User: The target is the probable galaptin lec-8, with this sequence: MHTINSPDVPSAHAIREQLRAGSEIHVRGHVTHKHHKDFSVELLSGPHIVLHVNFRFEHDHIVAMNTCTNGAWGAEIRHHNPLKHHDHFNLSIHVHEGYYHISVNGEHLADFPHRFPVESVQAIGLKGAAHIDEISFSGFEFGVDWNSQHDFGHAGYNSYGTETYVAPVFQETHSYNAYF

The starting design is a 71-residue minibinder: RSILENKFQFVLFILRRYYSEEKAEELARRFSERHGFPFEVVLEAFREAFKGDVNLEEVAERLYRRLERSR

Folding the sequences together gives this model.
């Protein structure tokens, strides 16, 4: 269980626990600057965007959801955007066996079927016209800190028992140290 | 493919998606110092990540090979 306080936007942050059915991610913030066209929250597995949630404001006022596997976008799923510029929000992503249950401010927005192994998600990315106050992670089992493991199930990754990618320990307020 | 090559692809992906070309030099310096890589080789790859529709997998492979030769 952990939280990320006041992360920069844009930024990407390691997720300390392996996602599974019952895992919850909550992103609290507000929509900024009306001249920006969108903001996104993304779940990442290596170079893949497992879940892309994109709130659009300028043209069609939709929330677009998709997966980008090795640079190829899948079929886009669209819903009406319940947010306006300057609105405060709590975006909830609740992992179920077959889908992500996605809510905004306590109201169900969408169920997004899994298109990529959820257990391979290693990071959360933030982009665009939002200020984020907090990201929180809950609903994980107590147990092994997967950041201490050297063998992660990522697309295209293998552990050879030598140098491997190790996600940083979360307690940081900035993201740059995670990957650079 | 090697674990290190996969790390390069992910780092380049993060750079291009969440940062900007103006940040490339700063982040290349940090990355090269953290991992003991030649700065100029890393910087070239980081700048290449922003060129057009470049394939980051190919950039990562070239970076890996150049770093391997410098050992």
């Amino acid at each position: 269980m952990h939280t990320i306080n006041s992360p920069d936007v844009p930024s990407a942050h390691a997720i300390r626990e392996q996602l599974r059915a019952g895992s919850e991610i909550h992103v609290r913030g507000h929509v900024t600057h009306k001249h920006h066209k969108d903001f996104s929250v993304e779940l990442l597995s290596g170079p893949h965007i497992v879940l892309h949630v994109n709130f659009r404001f300028e043209h069609d006022h939709i929330v677009a959801m998709n997966t980008c596997t090795n640079g190829a976008w899948g079929a886009e799923i669209r819903h009406h955007n319940p947010l306006k510029h300057h609105d405060h929000f709590n975006l909830s992503i609740h992992v179920h066996e077959g889908y992500y249950h996605i809510s905004v401010n306590g109201e169900h927005l969408a169920d997004f079927p899994h298109r990529f192994p959820v257990e391979s998600v290693q990071a959360i990315g933030l982009k665009g016209a939002a200020h984020i106050d907090e990201i929180s992670f809950s609903g994980f089992e107590f147990g092994v800190d997967w950041n201490s493991q050297h063998d992660f199930g990522h697309a295209g990754y293998n552990s050879y028992g030598t140098e491997t990618y190790v996600a940083p320990v979360f307690q940081e307020t900035h993201s740059y140290n995670a990957y650079f | 493919r090697s674990i290190l090559e996969n790390k390069f692809q992910f780092v380049l992906f993060i750079l291009r998606r969440y940062y900007s070309e103006e940040k490339a030099e700063e982040l290349a310096r940090r990355f090269s110092e953290r991992h003991g890589f030649p700065f100029e080789v890393v910087l070239e790859a980081f700048r290449e990540a922003f060129k057009g529709d470049v394939n980051l997998e190919e950039v990562a492979e070239r970076l890996y090979r150049r770093l391997e030769r410098s050992r």

Where does it sit on the target?

Model: The site spans target strands carrying Ala12, Glu42, Leu44, Ile49, Gln122 and Lys127, and loops carrying Gly46, Pro47 and His154. The binder's first helix lies across it, and several binder side chains also meet the target's terminal Phe180. All structures here are computer models, and every effect on binding is a prediction from scoring them, not a measurement.

User: What happens with Ile3Ala, Tyr18Phe and Arg34Lys in the binder?

Model: This variant scores below the starting design, and its pose shifts. Phe18 keeps the ring's contacts around target Ala12, Leu44 and Lys127, but has no hydroxyl to hydrogen bond with Glu42. Ala3 loses target Glu163 and Thr164, and Lys34 only grazes Phe180. The missing hydrogen bond is a plausible cost, though no change is isolated.

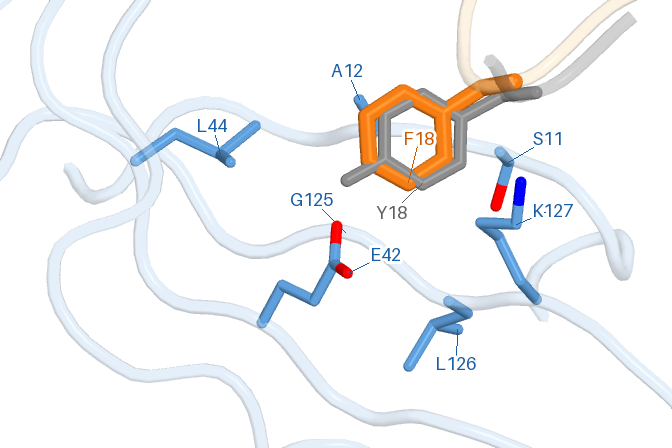
Tyr18Phe near target Glu42, Leu44 and Lys127, with the old side chain gray, the new one orange and target residues blue. These views use one predicted model apiece and draw its polar contacts as dashes; only those that persist from model to model count as bonds in the text.

User: How about Ile3Val, Phe13Glu and Leu15Val?

Model: Predicted affinity is far lower, and the model cannot place the binder reliably. Phe13 normally covers target Leu44, Pro47 and Ile49, a nonpolar patch that probably suits a charged glutamate poorly. The valines also shorten side chains that met target Glu163, Thr164 and Phe180.

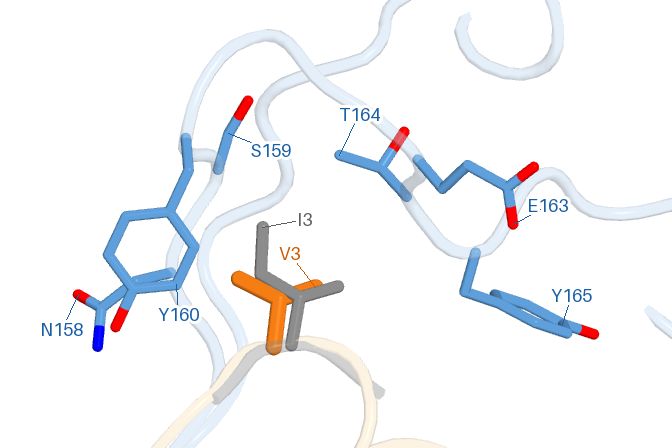
Ile3Val near target Glu163 and Thr164, with the variant laid onto the earlier pose.

User: And Asn6Met, Val11Glu and Phe13Leu?

Model: The calculation strongly disfavors them and settles on no dependable pose. Asn6 had no lasting contact, but Val11 lay against target Phe180. Putting a charge there, or removing the ring at position 13, could each be responsible.

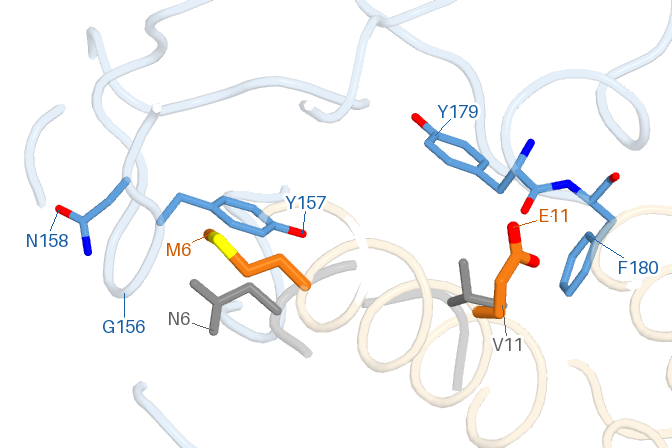
Asn6Met and Val11Glu near target Tyr157 and Phe180, overlaid on the earlier pose.

User: What does Phe13Tyr do alone?

Model: The modelled interaction gets much weaker. Tyr13 keeps target Pro47 but loses Leu44 and Ile49, while the binder shifts and its Tyr19 reaches target Ser11. The only addition is a hydroxyl, which suggests that this patch has little room for extra length or polarity.

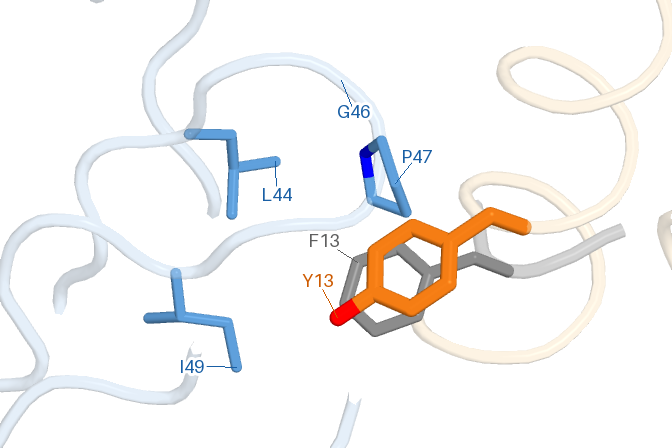
Phe13Tyr beside target Leu44, Pro47 and Ile49.

User: What about Ser2Val?

Model: It scores far below the starting design, with no trustworthy pose. Ser2 has no consistent target contact, so the contacts don't explain this. Serine often caps the start of a helix, and it may do so here.

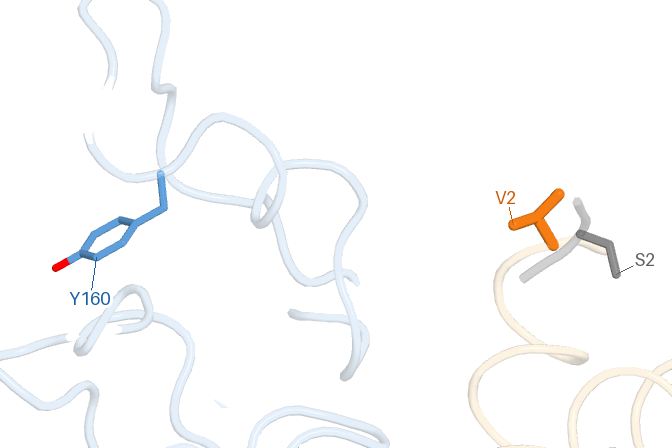
Ser2Val near target Tyr160.

User: How do Leu15Phe, Glu21Pro and Glu57Tyr fare?

Model: This variant is expected to be a stronger binder and becomes the working design. The pose shifts, with Phe15 meeting target Phe180 as leucine did. Tyr57, in the fourth helix, brushes target Ala155 and Gly156, where glutamate had no regular partner. Pro21 stays off the target, at the start of the second helix, where proline is often comfortable. The credit can't be divided among them.

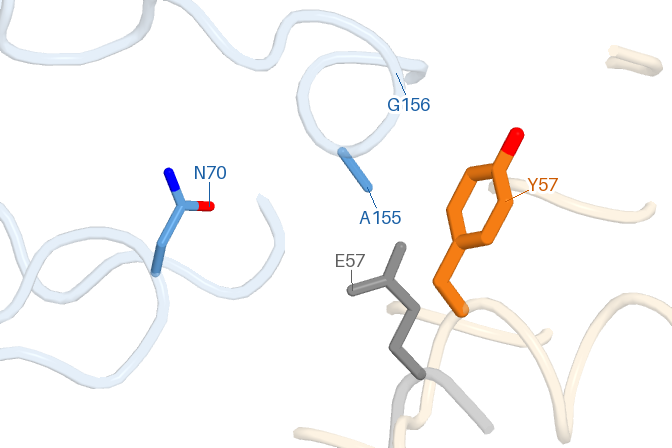
Glu57Tyr near target Asn70, Ala155 and Gly156.

User: On that design, what do Ser2Glu, Lys7His and Arg30Pro do?

Model: Predicted affinity is lower. Glu2 stays off the target, His7 loses lysine's light touch on target His174 and Ser175, and Pro30 loses Phe180. Binder Ile14, Phe15 and Tyr19 also leave Phe180 as the pose moves, although Gln9 gains contact with target Pro47 and Arg17 with Lys127. Proline may be distorting the second helix.

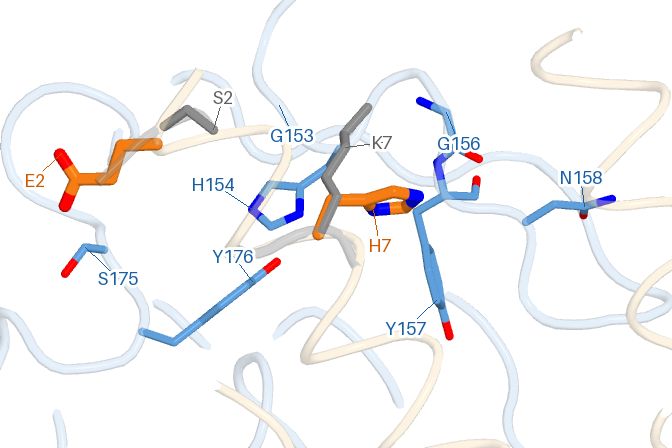
Lys7His and Ser2Glu near target His154, Asn158 and Ser175, with the old binder laid onto the new pose.

User: And Lys7Phe, Gln9Thr and Leu27Tyr?

Model: The calculation favors them, so all three join the working design. Phe7 rests against target Tyr176, and Thr9 sits against Pro47, which glutamine only skimmed. Tyr27 keeps leucine's contact with target Phe180. Better nonpolar contact could explain the gain, but the changes are not separated.

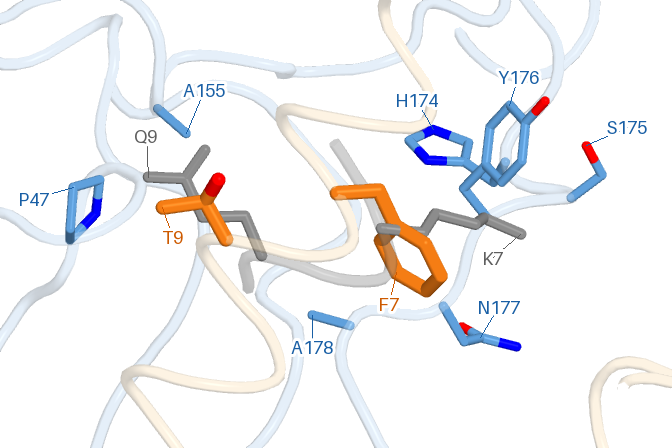
Lys7Phe and Gln9Thr near target Pro47 and Tyr176.

User: What is the effect of Phe10Leu?

Model: The modelled interaction gets stronger, and this change is carried forward. Leu10 keeps target Gly46 and Gln122 while giving up Leu44, Ala123 and Tyr179. Elsewhere, binder Asn6 gains target His154, Ile14 gains Leu44, and Tyr57 forms a hydrogen bond to His48, though Phe15 leaves Phe180. The smaller side chain seems to let its neighbors settle more closely.

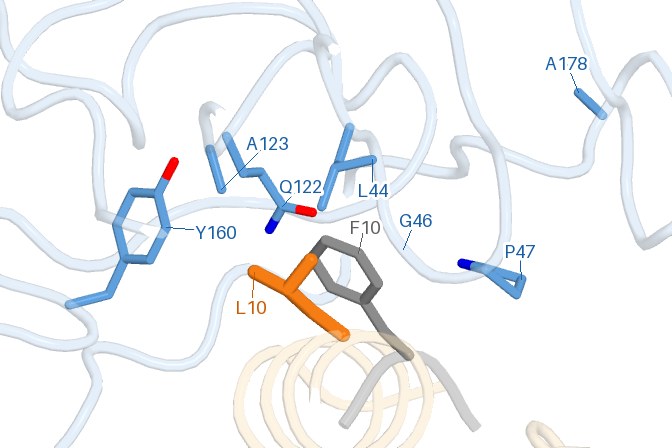
Phe10Leu beside target Leu44, Gly46 and Gln122.

User: What about Phe7His?

Model: It scores below the working design. Phe7 no longer has a regular target contact, whereas His7 meets target Phe152, His154 and Ala155, and binder Val11 also reaches Phe152. However, the pose shifts and binder Asn6 loses His154. The new contacts apparently don't repay the rearrangement.

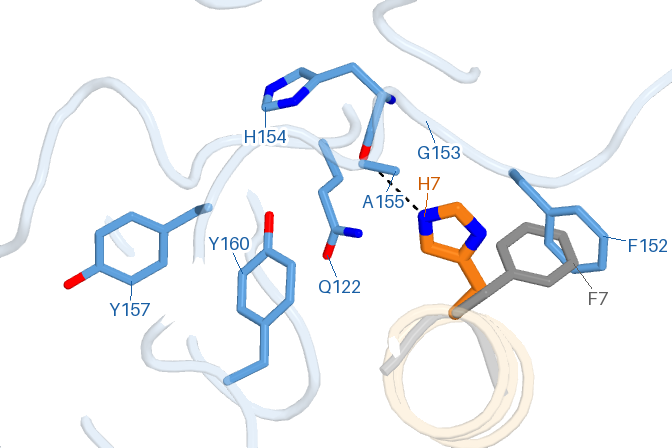
Phe7His near target Phe152, His154 and Ala155.

User: And Phe7His together with Thr9Val and Arg30Pro?

Model: That is expected to be a much weaker binder. His7 touches target Phe152 and hydrogen bonds to the backbone of His154. Val9 keeps Pro47 and adds Gly46, but loses threonine's contact with His154, which binder Asn6 also leaves in the shifted pose. Position 30 is now off the target with either residue, so any harm from proline would be indirect.

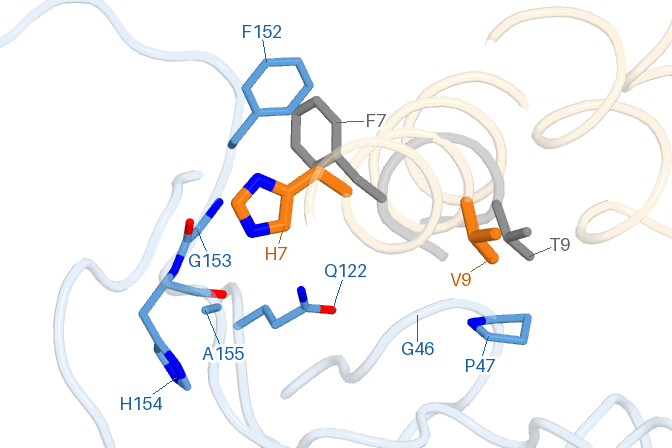
Phe7His and Thr9Val near target Pro47, Phe152 and His154.

User: How does Ser2Glu do by itself?

Model: Predicted affinity is much lower. Glu2 merely grazes target Asn158, which hardly accounts for that. As with valine, losing a helix cap is a possible reason.

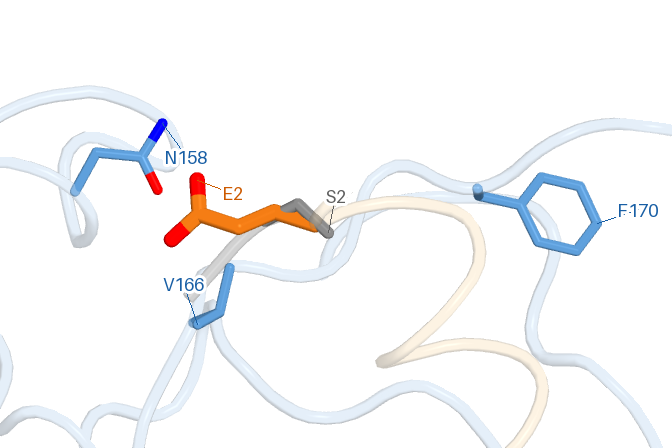
Ser2Glu near target Asn158, Val166 and Phe170.

User: What follows from Ser2Met, Tyr18Leu and Arg34Thr?

Model: The variant is heavily disfavored by the calculation. Leu18 touches target Pro10, Ser11 and Lys127, but loses Ala12, Leu44, Gly125, Leu126 and the hydrogen bond to Glu42. The pose moves, and binder Asn6 leaves target His154. Positions 2 and 34 have no lasting contact before or after. Losing the tyrosine is a likely cost, but replacing Ser2 may matter too.

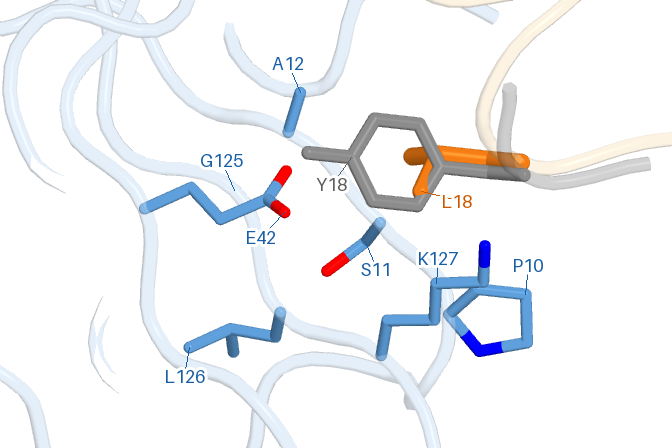
Tyr18Leu beside target Ala12, Glu42 and Lys127.

User: And Arg30Pro alone?

Model: It scores far below the working design. Neither residue holds a target contact, yet the binder shifts and its Asn6 loses target His154. Proline lacks the backbone NH that a helix needs for hydrogen bonding, so the effect probably travels through the binder's fold.

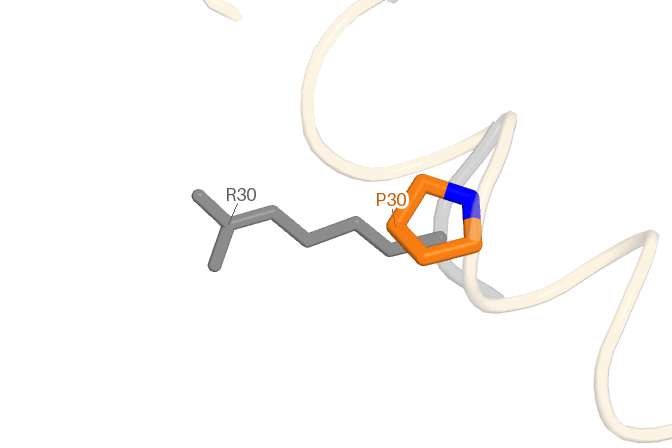
Arg30Pro, with the old binder laid onto the new pose and no target residue close enough to draw.

User: What about Phe7Tyr, Ile14Ala and Arg17Asn?

Model: The modelled interaction gets far weaker, and the binder's placement becomes uncertain. Ile14 covered target Ala12 and Leu44. Arg17 formed a salt bridge with target Glu42, lay along Ile49 and made a backbone hydrogen bond with Lys127, despite their like charges. Alanine offers less surface and asparagine cannot form a salt bridge, so these seem likelier causes than the change at position 7.

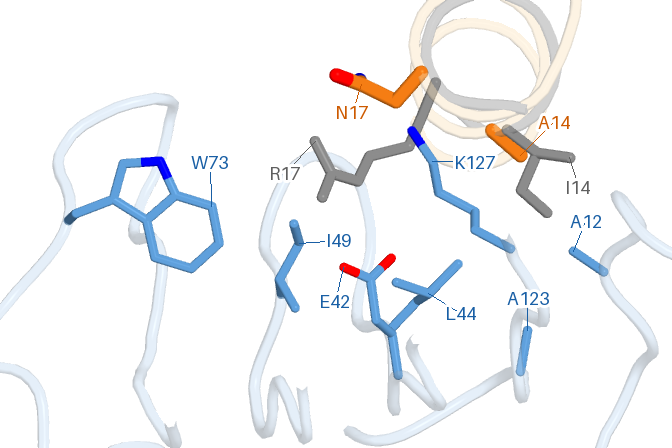
Arg17Asn and Ile14Ala near target Ala12, Glu42 and Leu44, with the variant laid onto the earlier pose.

User: How do Leu4Val, Phe13Trp and Arg34Leu compare?

Model: Predicted affinity is far lower. Trp13 still covers target Leu44, Pro47 and Ile49. Val4 meets target Tyr176, where leucine had brushed Tyr165 and Phe170, and Leu34 gains Phe180. But the pose shifts, pulling binder Asn6, Thr9 and Leu10 off target His154, Pro47 and Gln122, respectively. The larger ring may displace the helix, though it isn't tested alone.

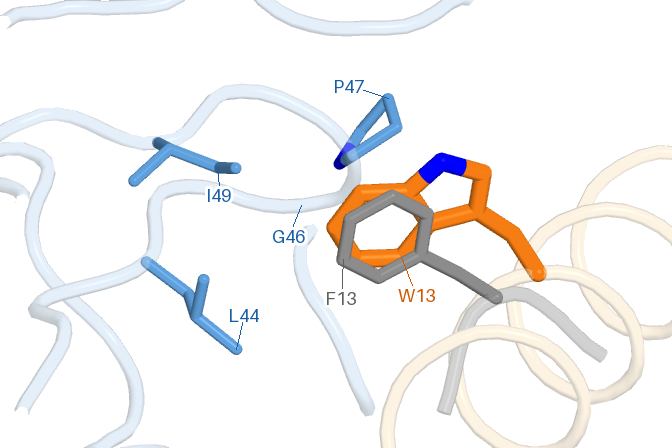
Phe13Trp beside target Leu44, Pro47 and Ile49.

User: Which design comes out best overall?

Model: The one carrying Lys7Phe, Gln9Thr, Phe10Leu, Leu15Phe, Glu21Pro, Leu27Tyr and Glu57Tyr. It scores far above the start, with a confidently predicted interface: RSILENFFTLVLFIFRRYYSPEKAEEYARRFSERHGFPFEVVLEAFREAFKGDVNLYEVAERLYRRLERSR

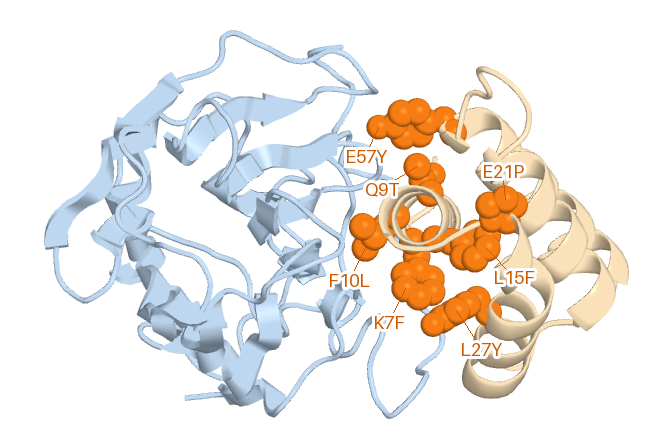
The final complex, with the target pale blue, the binder pale orange and side chains that differ from the start as orange spheres.

User: So what does this target want from a binder?

Model: The predictions favor a helix with well-fitted nonpolar side chains over the target's Leu44 region. Binder position 13 does best as phenylalanine, against Leu44, Pro47 and Ile49. Position 10 prefers leucine to phenylalanine beside Gly46 and Gln122, and Ile14 covers Ala12 and Leu44.

Polar contacts flank that core. Binder Arg17 supplies a long, positive side chain for target Glu42, and Tyr18 offers the same glutamate a hydroxyl while its ring lies across the strands. On the other side, binder Asn6 hydrogen bonds to target His154, Thr9 rests against Pro47 and His154, and Tyr57 hydrogen bonds to His48. Support for these residues and Ile14 comes from modelled contacts and combined changes, so their individual value is less certain.

The calculations argue against tyrosine at binder position 13, histidine at 7, proline at 30 and replacing Ser2. Extra contacts tend not to help when they come with a shift away from target His154, and even residues off the interface can matter, probably by keeping the binder in shape.